# Designing a minibinder against a TNase-like protein

The target is a TNase-like domain-containing protein from Asticcacaulis.

Target sequence: MLSRLVSLCPLLVVMAGPAEAAPRVLSGKAWAIDGDTLVIKGRHIRLFGIDAFEEGQTCGRMACGGKATVALEGLIGKGVITCEQQDIDSYGRVVAICKSSSGVDLGREMVRRGLGVAYRSYSTKYLADEQWAKANKQGAWAHGFDSPLHWRRTHSPT

Starting binder: MIDPDFEKAKKLYKEYLELNGGKVTKKDHKALIRLFERNMAESKNKEQYKEYIKIMEEYYKKHQ

Backbone model:
């Protein structure tokens, strides 16, 4: 008796939303590992769109890698850092735009202080900040330097 | 007296260890020690920081 309903409910297929789309946000107390990496809630987060000078790197007479680390530590301070995930890198690290509790963009500030370069092959976000740092001889721009990428290739390939 | 910066730093270190299976890399160990040293520089009770840093160094040496 009774077969009802084959109803066509259309729907539904779902739609998984588009995606991964909505960026994940991680917030918390943070601490710096080096000039472009910090930790929140035990997770390593790389700053989006920049490449900071490497630990041990010098820029002329300036210890630009060490200064980059100290600068990021100071920008983080004791407040809550909020990171908006943009990507996951090939090592499984979160790549994010991170802001201090006062709203300072940490990556932008590192570039404007001449303590890292804009990573323009991945984003144009900080190119104007880099041009400003160069024109105003900030940080490494006052001393001359090897890019962090090239320095890594010549100091630690193996 | 409780030093809130010391208690927060200890919480961050324990949280890191829990999430990383009790392991700590050389680079992360150095960064965690710097966190404690910066807080110690502002503290009126530097001895508790020195004692905890010593524990952290001993832990690192044993768990390499």
């Amino acid at each position: 008796m009774l077969s009802r309903l084959v109803s066509l409910c259309p729907l539904l297929v779902v739609m998984a939303g588009p995606a991964e789309a909505a960026p994940r946000v991680l917030s918390g107390k943070a601490w710096a590992i080096d000039g472009d990496t910090l930790v929140i809630k035990g997770r390593h987060i790389r700053l989006f769109g920049i490449d900071a000078f490497e630990e041990g790197q010098t820029c002329g007479r300036m210890a630009c890698g060490g200064k980059a680390t100290v600068a990021l530590e100071g920008l983080i301070g004791k407040g809550v850092i909020t990171c908006e995930q943009q990507d996951i890198d090939s090592y499984g690290r979160v790549v994010a735009i991170c802001k201090s509790s006062s709203g300072v963009d940490l990556g932008r500030e590192m570039v404007r202080r001449g303590l890292g370069v804009a990573y323009r092959s991945y984003s144009t976000k900080y190119l104007a900040d880099e041009q400003w740092a160069k024109a105003n001889k900030q940080g490494a721009w006052a001393h001359g330097f090897d890019s962090p990428l090239h320095w890594r290739r010549t100091h630690s390939p193996t | 007296m409780i030093d809130p910066d010391f208690e927060k730093a200890k919480k961050l270190y324990k949280e890191y260890l829990e999430l990383n299976g009790g392991k700590v890399t050389k680079k992360d160990h150095k960064a965690l020690i710097r966190l404690f040293e910066r807080n110690m520089a502002e503290s009126k009770n530097k001895e508790q920081y020195k004692e905890y840093i010593k524990i952290m160094e001993e832990y690192y040496k044993k768990h390499q």

All structures and outcomes here are computed predictions, not laboratory measurements.

## Helix 1 against the target's strands

Problem: What happens with Y16→E, in the binder's first helix?

Solution: The design scores far below the parent. Y16 rests against target W31, whereas with glutamate the binder has no reliably predicted placement. A broad aromatic ring probably covers the tryptophan in a way a smaller, charged side chain cannot. Y16 stays.

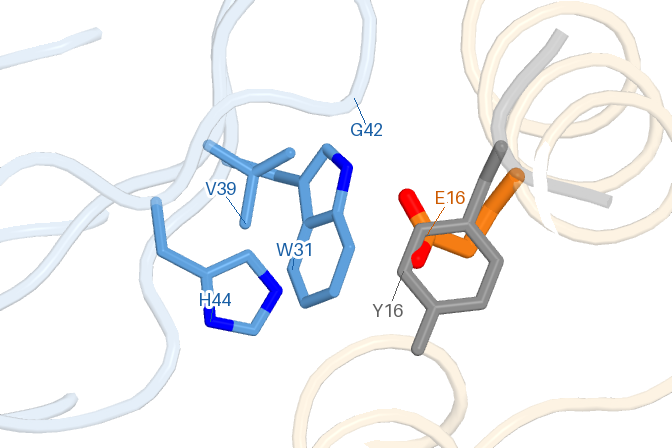
Y16→E near target W31, V39, G42 and H44, with the old side chain gray, the new one orange and target residues blue. Only one of the repeated predictions is pictured each time, with dashes for its possible hydrogen bonds; the text counts only contacts that most of the models share.

Problem: How does L12→Q fare, one turn earlier?

Solution: This swap is predicted to be beneficial and is kept. Leucine touches target K29 and W31, and glutamine retains only W31. Meanwhile, binder Y16 reaches target H44, and binder L19 reaches target R43. A flexible, unbranched side chain may let the helix settle more comfortably.

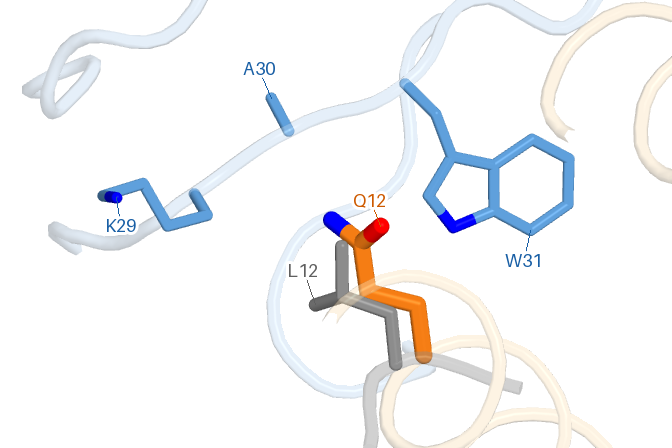
L12→Q beside target K29, A30 and W31.

Problem: What does L19→Y do, toward the end of helix 1?

Solution: It scores far above the parent and is carried forward. Tyrosine keeps leucine's contacts with target G42 and R43 and adds a hydrogen bond to R43. Binder N20 also gains one to the backbone of G42, while binder K30 loses its salt bridge to target E55. The new bonds are a tempting explanation, but this comparison cannot establish that they matter.

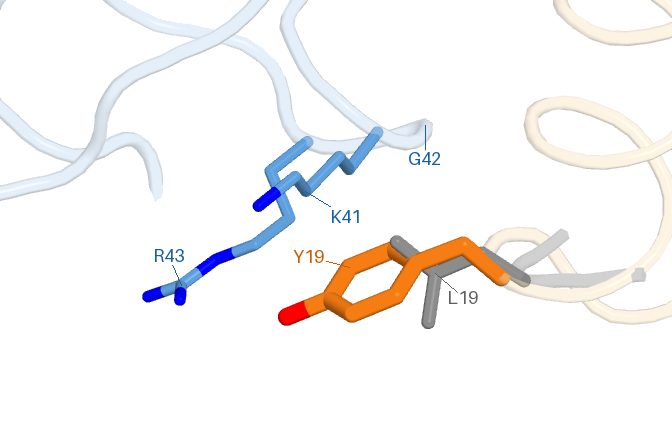
L19→Y beside target K41, G42 and R43.

Problem: Back at binder position 12, what comes of Q12→W?

Solution: The prediction is strongly deleterious, so Q12 remains. Tryptophan touches target K29 and A30 as well as W31, but contacts vanish elsewhere: binder D5, D28 and A31 lose their respective salt bridge to target K78, packing with I33 and packing with W31. The bulky ring may wedge the proteins apart.

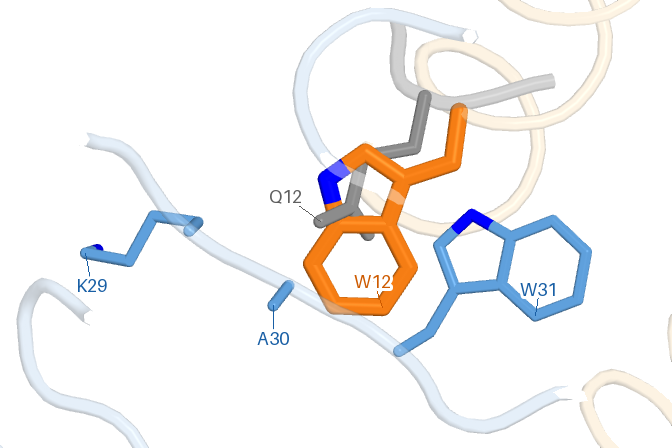
Q12→W with target K29, A30 and W31.

## Along helix 2

Problem: How does the charge reversal E42→K, late in the binder's second helix, turn out?

Solution: It scores below the parent and is dropped. In this parent, glutamate only grazes target K78, and lysine finds no lasting contact. With so little contact lost, repulsion between the two lysines is a plausible cause.

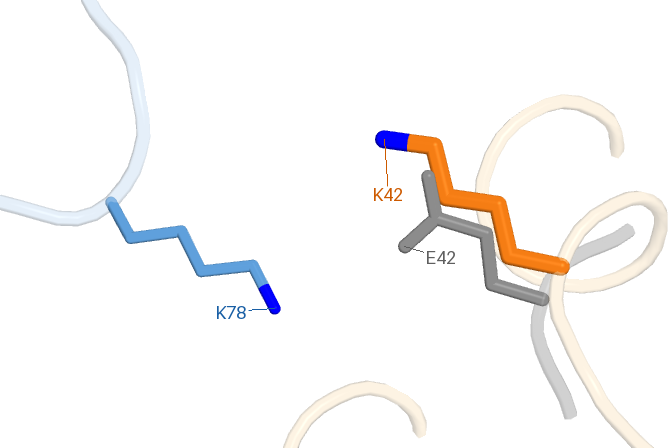
E42→K near target K78.

Problem: What about D28→I, near the start of that helix?

Solution: Predicted to be beneficial, this design becomes the parent. Isoleucine gives up aspartate's hydrogen bond to target H44 but still lies against target I33. Binder Y16 now bonds to H44 instead and also touches target V39 and G42. A nonpolar neighbor probably suits I33 better and may free the histidine for Y16.

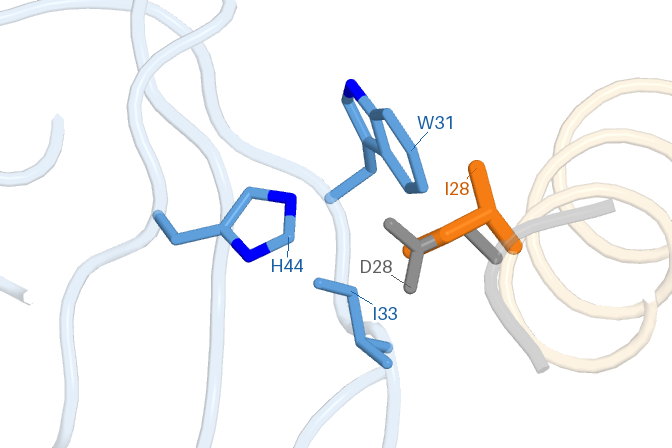
D28→I among target W31, I33 and H44.

## Helix 1 and the target's loops

Problem: What follows from K8→E, early in helix 1?

Solution: The design scores above the parent and replaces it. Both side chains touch target K29, but lysine puts two positive charges close together. Glutamate forms no salt bridge there, so relief from repulsion is the likely benefit.

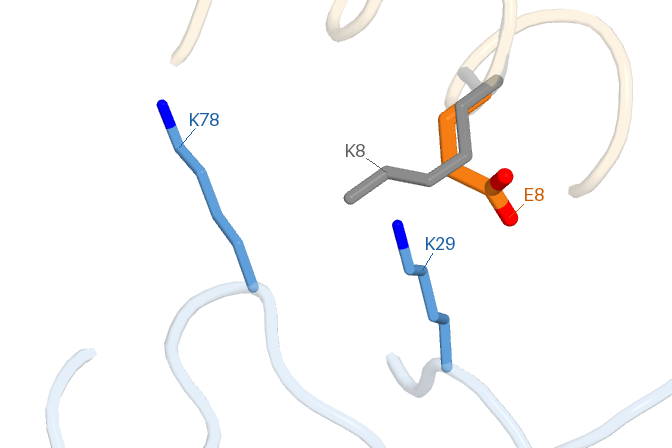
K8→E with target K29 and K78.

Problem: How does Q12→M compare, in the middle of the helix?

Solution: It is predicted to be neutral, and Q12 stays. In the current parent, glutamine touches target W31 and hydrogen-bonds to the backbone of target K29. Methionine trades that bond for packing against K29 and A30. Tryptophan reaches the same residues, which suggests that its trouble is bulk and rigidity.

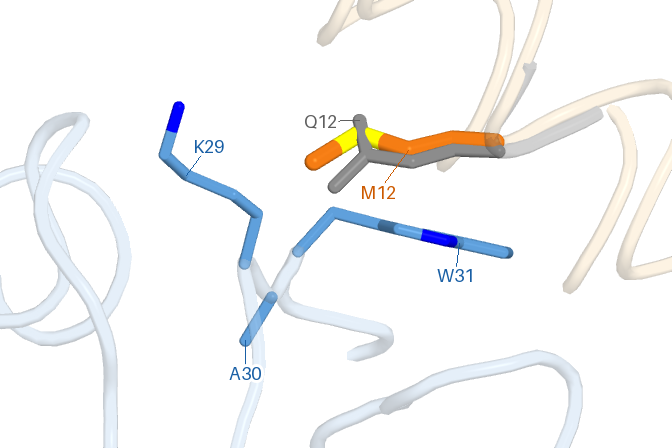
Q12→M against target K29, A30 and W31.

Problem: What happens when Y19→E puts an acid near the helix's end?

Solution: The design scores about level with the parent, which is retained. Glutamate touches target G42 and R43 without tyrosine's hydrogen bond. Neither that bond nor the ring appears essential.

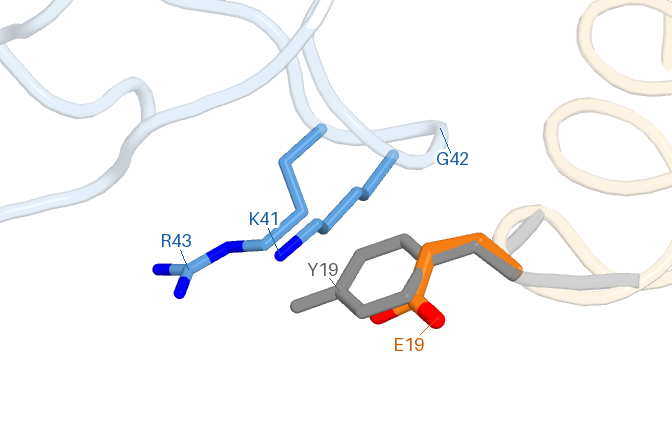
Y19→E near target K41, G42 and R43.

Problem: And Y19→F, which removes only the hydroxyl?

Solution: This too is predicted to be neutral and is not adopted. The ring still lies against target G42 and R43, making this cleaner evidence that the lost hydrogen bond contributes little.

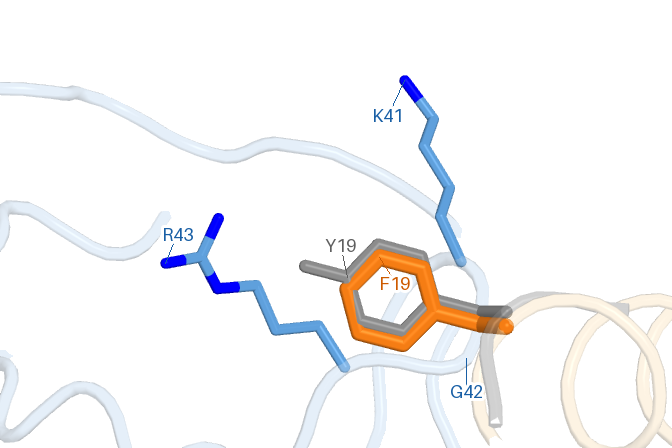
Y19→F alongside target K41, G42 and R43.

## Around the target's charged side chains

Problem: What is the effect of K27→M, early in helix 2?

Solution: The predicted effect is neutral, so K27 remains. Methionine keeps the contact with target I33 but loses both packing and a salt bridge with target D34. Such charge pairs often add little when water competes for them, which may apply here.

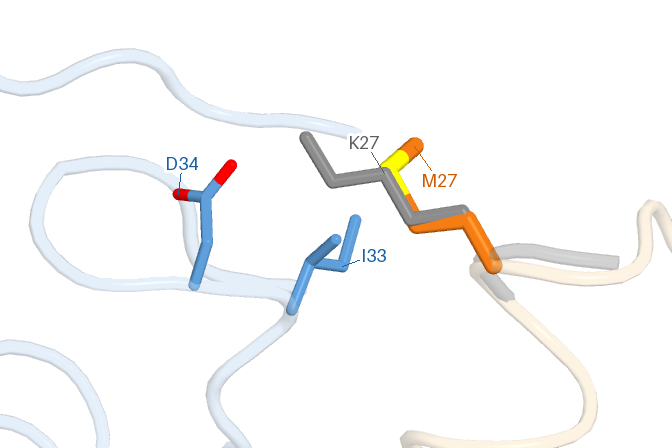
K27→M beside target I33 and D34.

Problem: Returning to helix 1, how does the smaller side chain of Y19→V fare?

Solution: It scores about the same as the parent, and Y19 stays. Valine touches only target G42, and binder E15 loses contact with target K41. Since valine, glutamate and phenylalanine all match tyrosine, the contacts do not explain its large advantage over leucine in an earlier parent.

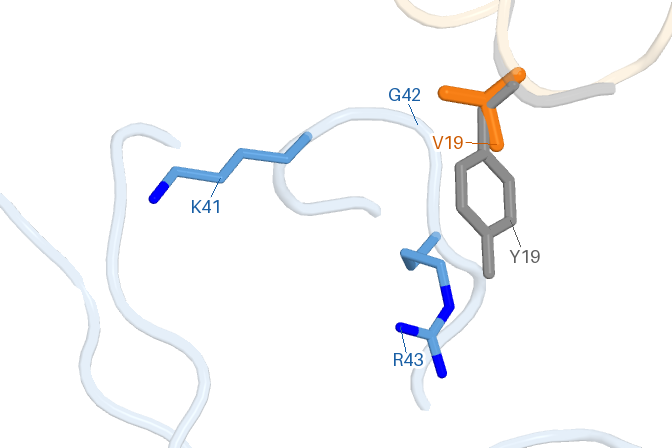
Y19→V with target K41, G42 and R43.

Problem: What does removing a helix 1 charge with E8→Q do?

Solution: The swap is predicted to be neutral, leaving E8 in place. Glutamine rests against target K29 as glutamate does. This supports the idea that losing the binder's positive charge matters more than gaining a negative one.

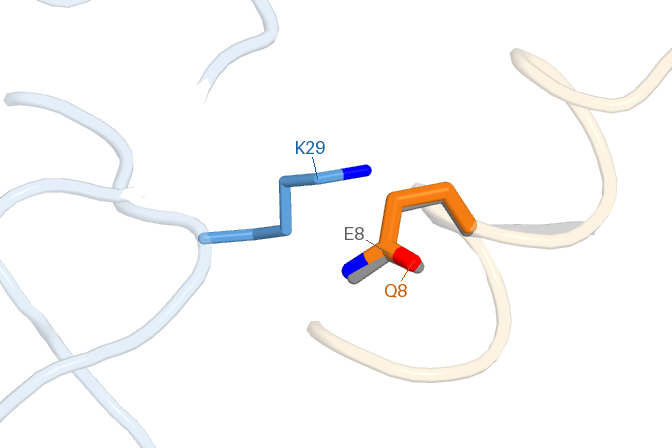
E8→Q next to target K29.

Problem: Where does R38→T, in helix 2, land?

Solution: It scores level with the parent and is not kept. Arginine lies against target E73 and forms a salt bridge with it, while threonine has no stable partner. Binder Q12 also loses its bond to the target K29 backbone. Binder R34 pairs with E73 too, perhaps making R38 dispensable.

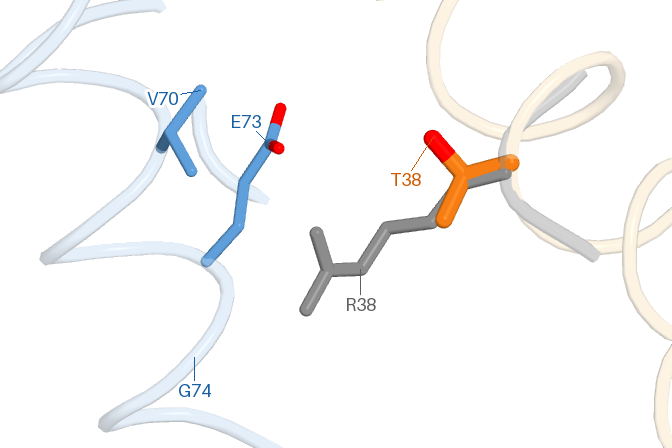
R38→T near target V70, E73 and G74.

Problem: What if D5→E lengthens the acid at the start of helix 1?

Solution: The prediction is neutral, and D5 is retained. Glutamate still touches target K78 but loses aspartate's salt bridge, suggesting that this bridge carries little weight alone.

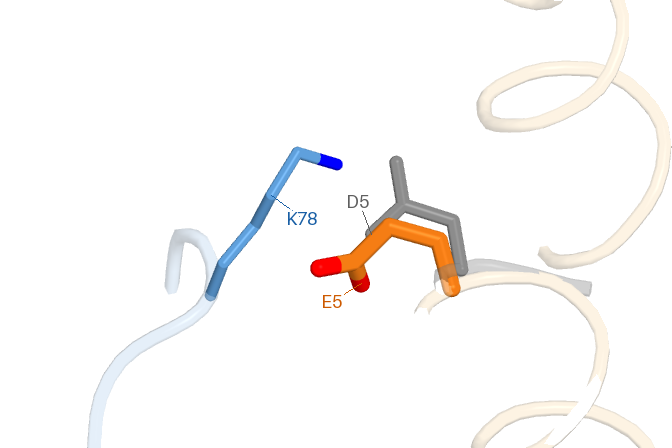
D5→E beside target K78.

Problem: How does E42→A, late in helix 2, compare?

Solution: It scores neither clearly above nor below the parent, which stands. Here glutamate forms a salt bridge with target K78, while alanine makes no persistent contact. Losing the acid is tolerated, so the penalty for E42→K probably comes from the added positive charge.

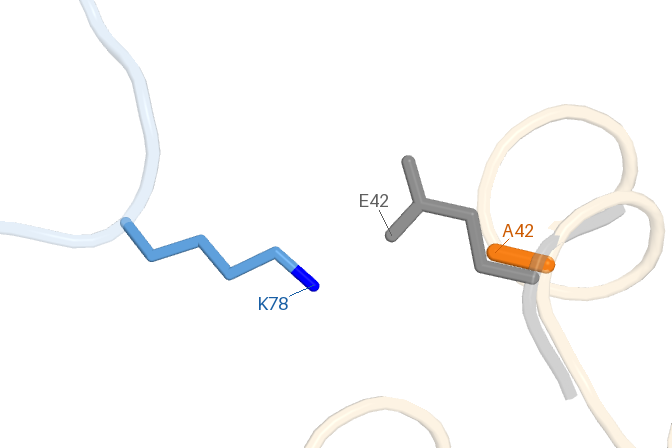
E42→A near target K78.

## The whole interface

The best design combines K8→E + L12→Q + L19→Y + D28→I. It scores far above the start, and its interface is confidently predicted.

Final binder: MIDPDFEEAKKQYKEYLEYNGGKVTKKIHKALIRLFERNMAESKNKEQYKEYIKIMEEYYKKHQ

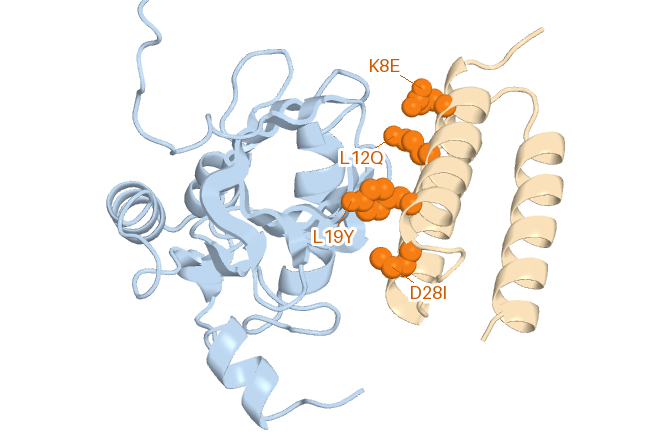
The final complex, with the target pale blue, the binder pale orange and side chains that differ from the start as orange spheres.

The predictions favor a largely nonpolar center over target W31 and I33. Binder Y16 appears central, covering W31 and hydrogen-bonding to target H44, and isoleucine is preferred to aspartate at binder position 28. Binder A31, L32 and L35 complete this patch, though they are untested.

At binder position 12, flexible, unbranched glutamine or methionine is favored. At position 19, tyrosine scores far above leucine, yet phenylalanine, valine and glutamate serve about as well in the later parent.

Around this center, the salt bridges from binder positions 5, 27, 38 and 42 each appear individually expendable. The predictions favor avoiding an acid in place of binder Y16, a bulky ring at position 12, and positive charge at positions 8 and 42, which face target K29 and K78.